The starting design was a 93-residue minibinder that laid its first two helices against loops of its target, the non-heme iron oxygenase ferredoxin subunit from Maribrevibacterium harenarium. All structures and binding outcomes described here were computed, not measured.

Target sequence: MLIVKIYRHFGKTIKGGYLSDWIPICPLADIPLVGAKRFDHKGESYAIFRQSETALFATSGYCTHQRVHLADGEFDGDIITCPKHQGSFAVKSGCALGAPVFKDLQTFAVKLEDGMVYVKLPL

Starting binder sequence: SNLDLDEIVSREQAAEVLEQIWDWVMENISDPEVQQKMQRVLTKVNNISKANPGGMKAREFLAHLRAAMEEEGVLNEEHMERFEEIMGEVLNQ

The two are predicted to dock like this:
């Protein structure tokens, strides 16, 4: 059991595209409807946006122009506006929508299982 | 600047150039109407750059920038010269 358990764990960890994994973030109820929530994982910060009852999007947490957290911005259900310089991003695609922001946000897959929100994050 | 017009400007370099141009505009142009027109210019060029994720030649990027400035009626050769210098600095980093 011990040797097989170690190899299965190690093989699973190394085998084929375990470059990311589903990380439990929070209950769905913790994310405001038409709102955002900050979360941190392994020294990096992210934002999750709740567009509707079950539509969720996850991005890198900081604005690409300045180090200001997007979860503190204004979210209208589709577009997050940075609180400091009014840079705006489409949360579904991460697209920077114009000056003062030009670099897109990184986006991450989200799933909802049994009322818990998961985001697929780099290991 | 020592700008090679045939050099490929990557998507990431293009975003950096546009960011530095915007910073210069906000620092050096006080007319809010010209600032707003330049915001539209840089947004248009950024959208063109995103549509070319493999990058484009420096000459092509500058041609798009010049054309967008002409369209908005804000083409200024002194400013274009400065923007070319900014691009050269980014590409030499």
């Amino acid at each position: 059991m011990l040797i097989v358990k170690i190899y299965r764990h190690f093989g699973k960890t190394i085998k084929g595209g375990y470059l990311s994994d589903w990380i439990p973030i929070c209950p769905l109820a913790d994310i405001p409807l038409v709102g955002a929530k900050r979360f941190d994982h392994k020294g990096e910060s992210y934002a999750i946006f709740r567009q509707s009852e079950t539509a969720l999007f996850a991005t890198s947490g900081y604005c690409t122009h300045q180090r200001v957290h997007l979860a503190d911005g204004e979210f209208d259900g589709d577009i997050i506006t940075c609180p400091k310089h009014q840079g705006s991003f489409a949360v579904k695609s991460g697209c920077a929508l114009g000056a003062p922001v030009f670099k897109d946000l990184q986006t991450f897959a989200v799933k909802l299982e049994d009322g818990m929100v998961y985001v697929k994050l780099p290991l | 600047s020592n700008l090679d017009l045939d050099e490929i400007v990557s998507r990431e370099q293009a975003a950096e150039v546009l960011e530095q141009i915007w910073d210069w505009v906000m620092e050096n142009i006080s007319d809010p109407e010209v600032q707003q027109k330049m915001q539209r210019v840089l947004t248009k060029v950024n959208n063109i750059s995103k549509a070319n994720p493999g990058g484009m030649k420096a000459r092509e990027f500058l041609a798009h920038l010049r054309a967008a400035m002409e369209e908005e009626g804000v083409l200024n050769e002194e400013h274009m010269e400065r923007f070319e210098e900014i691009m050269g600095e980014v590409l030499n980093q």

In the starting model, the binder's Leu18, Trp22, Leu42 and Asn46 gathered around the target's Phe102. Hydrogen bonds tied the binder to the backbone of the same loop, while its Glu16 and Glu19 paired with target Lys103, and its Lys50 with target Asp104.

## Step 1: E16Q

Glu16, on the binder's first helix, formed a salt bridge with target Lys103, and E16Q replaced it with a neutral amide. Predicted binding hardly changed, so the starting design remained the current lead. Gln16 found no lasting partner, and binder Glu19 also lost its contacts with target His65 and Lys103. In this pose, those interactions apparently contributed little.

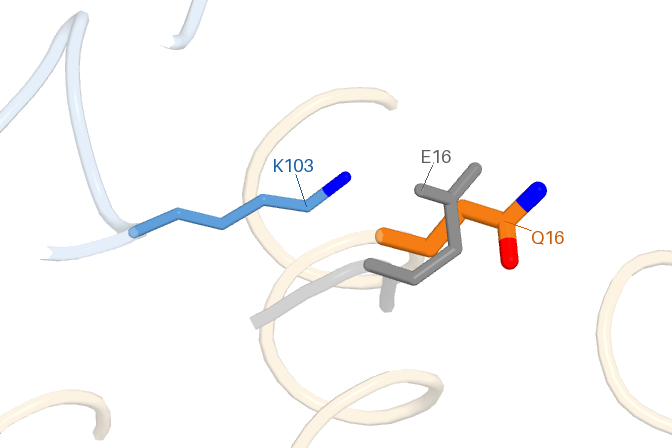
E16Q beside target Lys103, with the old side chain in gray, the new one in orange and the target in blue. These views use one predicted model apiece and draw its polar contacts as dashes; the text goes by what most predictions agree on, which may be fewer bonds.

## Step 2: W22Y

W22Y put a smaller aromatic ring in place of binder Trp22, which rested on target Ala99, Pro100 and Phe102. The edit was predicted to improve binding and was carried forward. Tyr22 kept those contacts and also reached target His65, which gained a hydrogen bond from binder Asp23, although binder Gln39 lost its bond to the Ala99 backbone. The slimmer ring may have let the helix settle closer to His65.

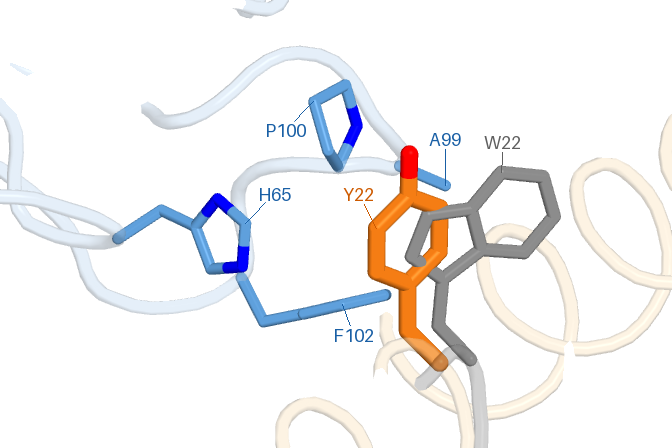
W22Y among target His65, Ala99, Pro100 and Phe102.

## Step 3: A15W and N46W

Tryptophan replaced both binder Ala15, which lay against target Phe102 and Lys103, and binder Asn46, which touched Phe102 and hydrogen-bonded to its backbone. The pair came out far behind in the prediction. No reliable pose emerged, leaving the new contacts unknown. Crowding around Phe102 was a plausible cause, but neither edit could be singled out.

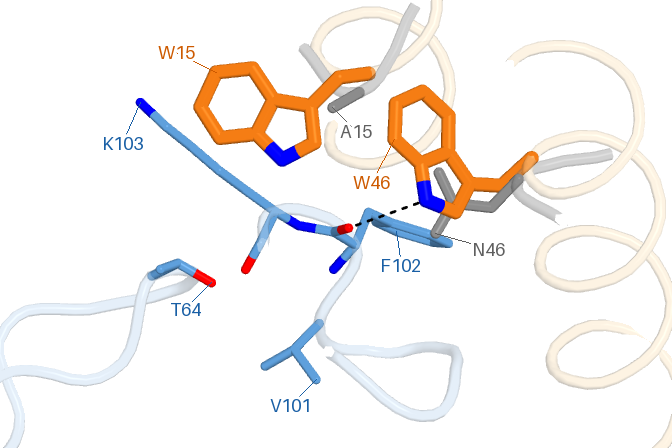
A15W and N46W with target Thr64, Val101, Phe102 and Lys103.

## Step 4: L18Q and Y22F

L18Q made binder Leu18, a neighbor of target Phe102, polar, while Y22F took the hydroxyl from the ring touching target His65, Ala99, Pro100 and Phe102. This variant was predicted to bind much more weakly than the current lead. Gln18 still met Phe102, but Phe22 retained only Pro100 and Phe102. Binder Arg11 and Asn46 lost their hydrogen bonds to the Phe102 backbone, and Arg11 paired with target Asp104. Either edit, or both, may have loosened the fit around the loop.

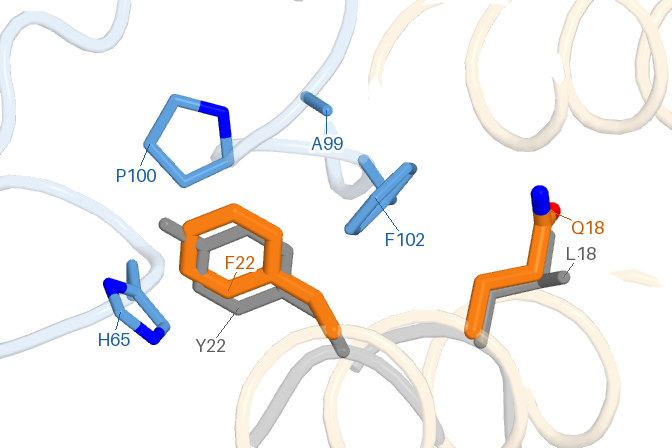
L18Q and Y22F near target His65, Ala99, Pro100 and Phe102.

## Step 5: Q39E

On the second helix, Q39E gave a negative charge to a binder position that leaned on target Ala99. The prediction was essentially level, and the edit was set aside. Glu39 touched the same alanine, suggesting that this contact was indifferent to the choice of amide or acid.

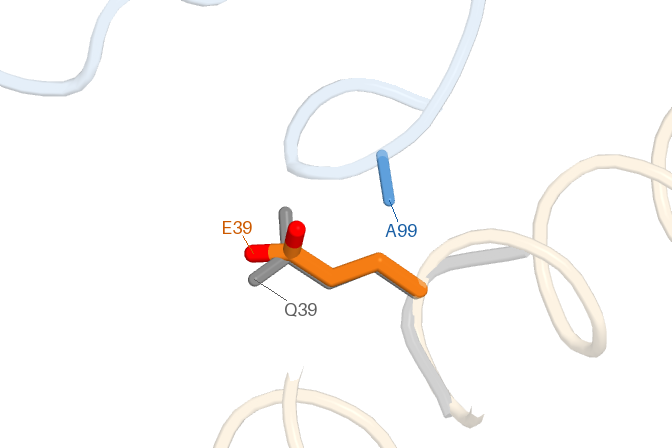
Q39E next to target Ala99.

## Step 6: Y22R

Y22R exchanged the binder ring lying across target His65, Ala99, Pro100 and Phe102 for a flexible, positively charged side chain. The change was expected to hurt binding severely. The binder could not be placed with confidence, perhaps because arginine was a poor substitute for an aromatic face against proline and phenylalanine.

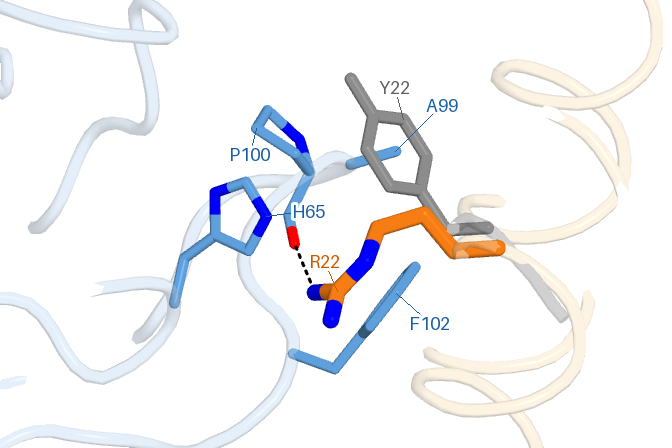
Y22R with target His65, Ala99, Pro100 and Phe102.

## Step 7: T43I

Binder Thr43 sat against target Gly98 and hydrogen-bonded to the backbone of Ala99. T43I, which kept the branching but removed the hydroxyl, was far inferior by the computed score. Ile43 still touched Gly98, but the hydrogen bond was gone, as were binder Tyr22's contact with target His65 and binder Asn46's bond to target Phe102. This exposed stretch of backbone probably suited a small polar partner better than a larger hydrocarbon.

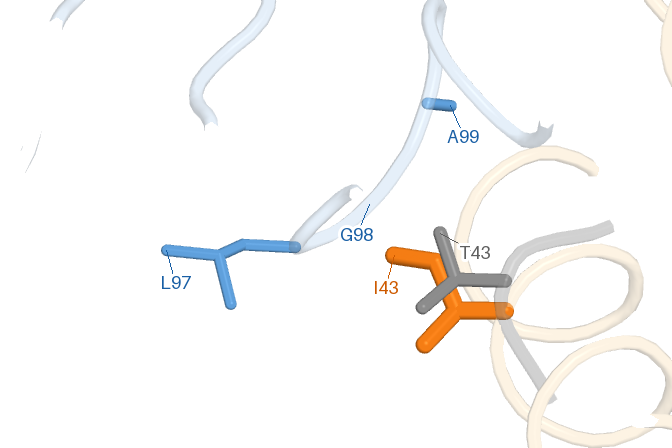
T43I against target Leu97, Gly98 and Ala99.

## Step 8: Q39E and K50H

Q39E returned, again beside target Ala99, together with K50H. Binder Lys50 had formed a hydrogen bond to the backbone of target Ala96 and a salt bridge with Asp104. The combination came out ahead in the prediction and became the current lead.

Glu39 stayed on Ala99, while His50 lay against target Cys95 and hydrogen-bonded to Asp104. Binder Arg11 gained a salt bridge with Asp104, and binder Asn46 moved its backbone hydrogen bond from target Phe102 to Ala96. Since Q39E alone had made little difference, the histidine was the likelier source of the gain, though the two edits may have cooperated.

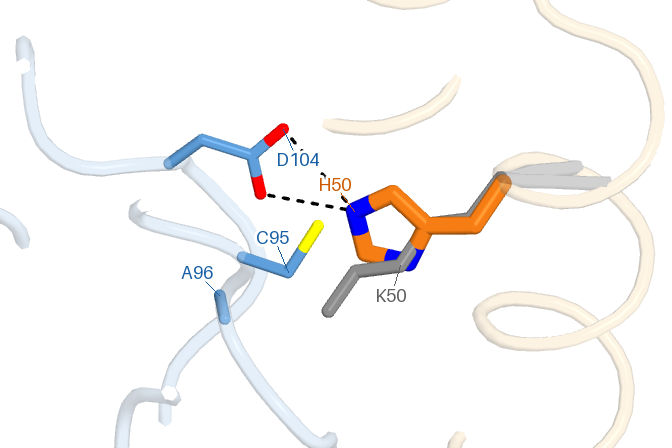
K50H near target Cys95, Ala96 and Asp104, with the old binder laid onto the new pose.

## Step 9: E19I

E19I made a hydrophobic residue of binder Glu19, which touched target His65 and Lys103 and formed a salt bridge with the lysine. It was predicted to impair binding greatly. Ile19 met only target Phe102, and binder Glu16 lost its own bridge to Lys103. The acid's fit between His65 and Lys103 seemed to matter more in this lead than step 1 had suggested for the starting pose.

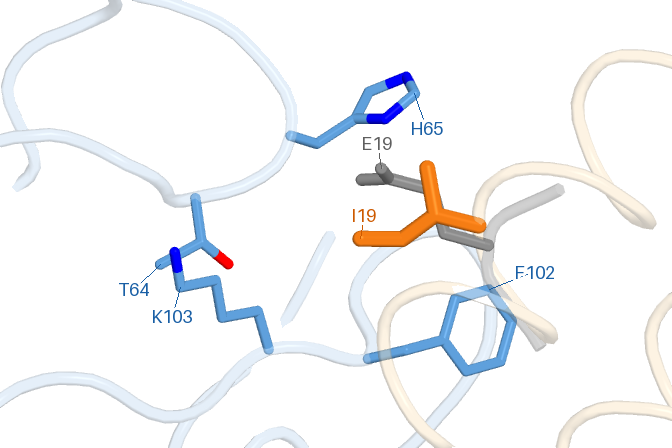
E19I among target Thr64, His65, Phe102 and Lys103.

## Step 10: E19S and Y22N

Two binder side chains were shortened at once: Glu19, the partner of target His65 and Lys103, and Tyr22, which in the current lead covered target Ala99, Pro100 and Phe102. The result fell far behind in the prediction. Ser19 only grazed Phe102 and Lys103, and Asn22 kept Phe102 alone. Both appeared too short to fill their sites, although their shares of the loss could not be separated.

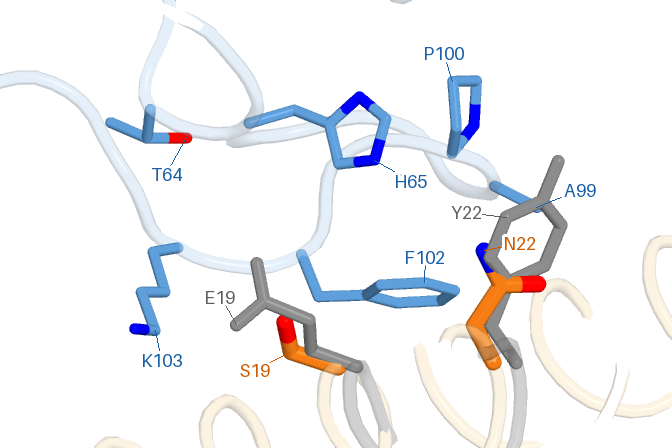
E19S and Y22N with target His65, Ala99, Pro100, Phe102 and Lys103.

## Step 11: L18E

L18E introduced an acid where binder Leu18 touched target Phe102. It was expected neither to help nor to hurt appreciably, and the leucine stayed. Glu18 maintained the contact, while binder Asn46 switched its hydrogen bond from target Ala96 back to Phe102. Glutamate's methylene groups may have supplied enough nonpolar surface to stand in for leucine.

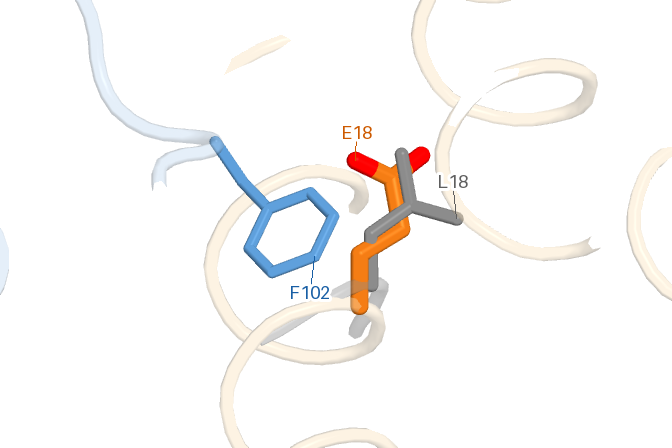
L18E beside target Phe102.

## Step 12: L18I

L18I swapped the same leucine, next to target Phe102, for its isomer. The variant was predicted to bind far more weakly. Ile18 still reached Phe102, but binder Ala15 no longer did. Given the tolerance for glutamate, shape seemed more important here than hydrophobicity: isoleucine branches next to the backbone and may have disturbed the neighboring packing. The contacts only partly explained so large a loss.

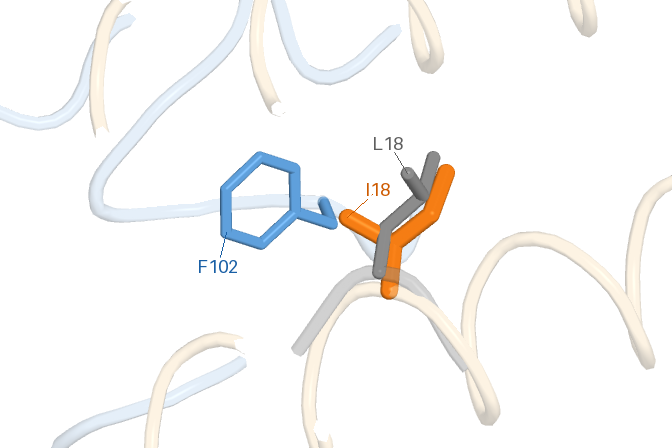
L18I beside target Phe102.

## Step 13: E19K

E19K reversed the charge of binder Glu19 where it met target His65 and paired with Lys103. By the computed score, this design was greatly inferior to the current lead. It yielded no trustworthy pose, but repulsion between the new lysine and Lys103 was a reasonable inference.

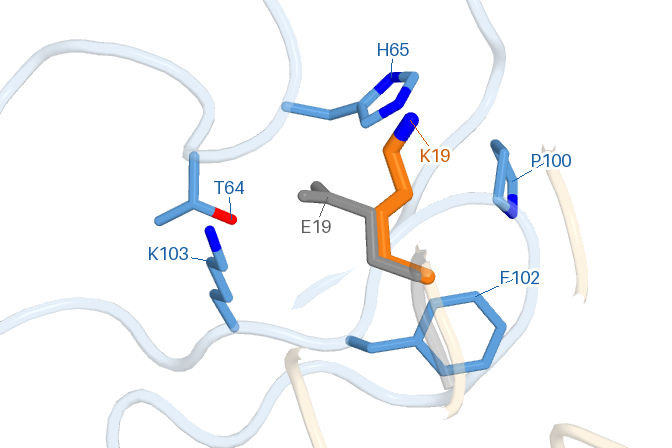
E19K laid onto the earlier design's pose, with target Thr64, His65, Pro100, Phe102 and Lys103.

## Step 14: E19R

E19R placed arginine at the same binder site, facing target His65 and Lys103. The edit was predicted to impair binding, though less severely than lysine. Arg19 merely brushed target Phe102 and reproduced none of the glutamate's contacts. Hydrophobic, small polar and basic replacements together suggested a preference for a long acidic side chain.

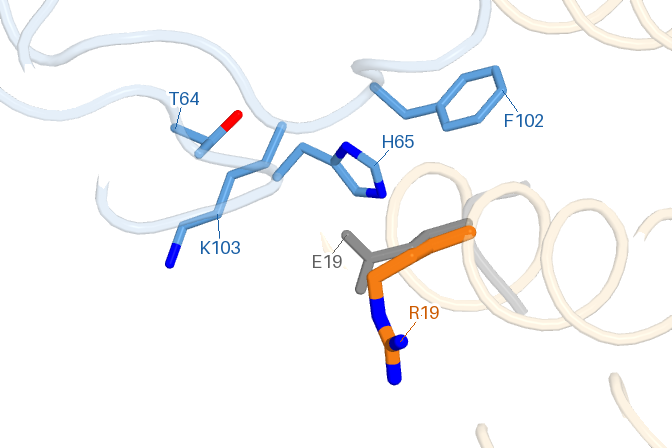
E19R near target Thr64, His65, Phe102 and Lys103.

## Step 15: N46L

Binder Asn46 touched target Phe102 and hydrogen-bonded to the Ala96 backbone, and N46L substituted a nonpolar side chain of similar size. Predicted to bind more tightly, this variant became the current lead. Leu46 remained against Phe102, and binder Glu16 added packing against target Lys103. The bond to Ala96 disappeared, along with hydrogen bonds from binder Arg11 to target Phe102 and from binder His50 to target Asp104. A more hydrophobic setting for the phenyl ring apparently outweighed these losses.

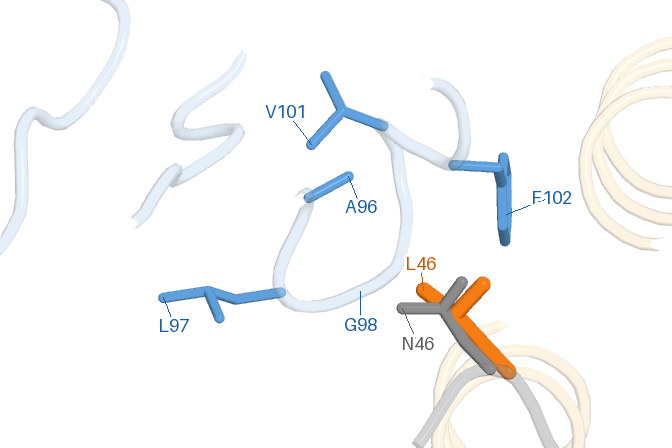
N46L among target Ala96, Leu97, Gly98, Val101 and Phe102.

## Step 16: E39D

E39D shortened the binder acid resting on target Ala99 by one methylene group. Predicted binding stayed about the same, and Glu39 was retained. Asp39 made the same contact, so the position seemed as tolerant of this change in length as it had been of charge.

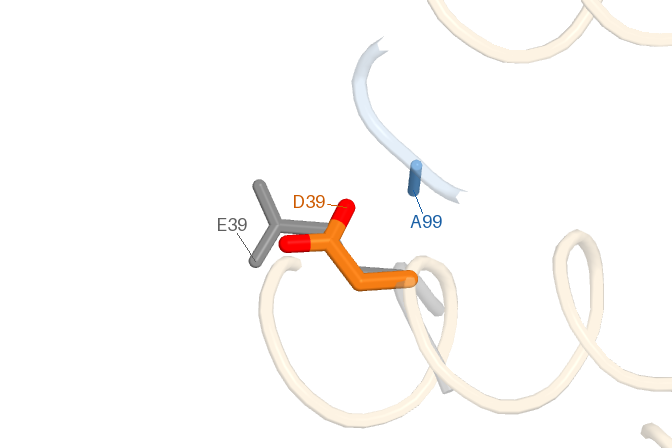
E39D next to target Ala99.

## The resulting design

The best design was the one from step 15, carrying W22Y, Q39E, N46L and K50H. It came out far ahead of the starting design in the prediction, with a confidently modelled interface.

Final binder sequence: SNLDLDEIVSREQAAEVLEQIYDWVMENISDPEVQQKMERVLTKVLNISHANPGGMKAREFLAHLRAAMEEEGVLNEEHMERFEEIMGEVLNQ

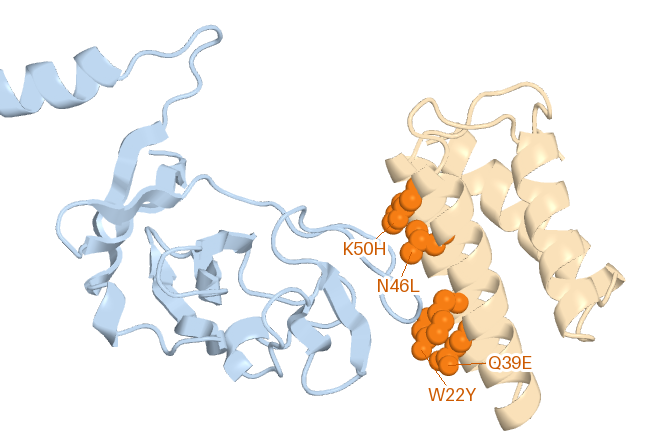
The final complex, with the target in pale blue, the binder in pale orange and the side chains that differ from the start as orange spheres.

The predictions favored a close, largely nonpolar enclosure for target Phe102, built from a small Ala15, leucines at binder positions 18, 42 and 46, and Tyr22, whose ring also covered target His65, Ala99 and Pro100. Around this core they favored Thr43 for bonding to the loop backbone and Glu19 for pairing with target Lys103. Binder His50 beside target Cys95, Arg11 opposite target Asp104 and Asp23 near target His65 completed the rim, though their separate contributions were not isolated.

Binder positions 16 and 39 tolerated conservative changes, and position 18 accepted glutamate. The predictions argued against isoleucine at 18, 19 or 43, against positive charge at 19 or 22, and against the paired edits that shortened 19 and 22, put tryptophan at 15 and 46, or combined Gln18 with Phe22.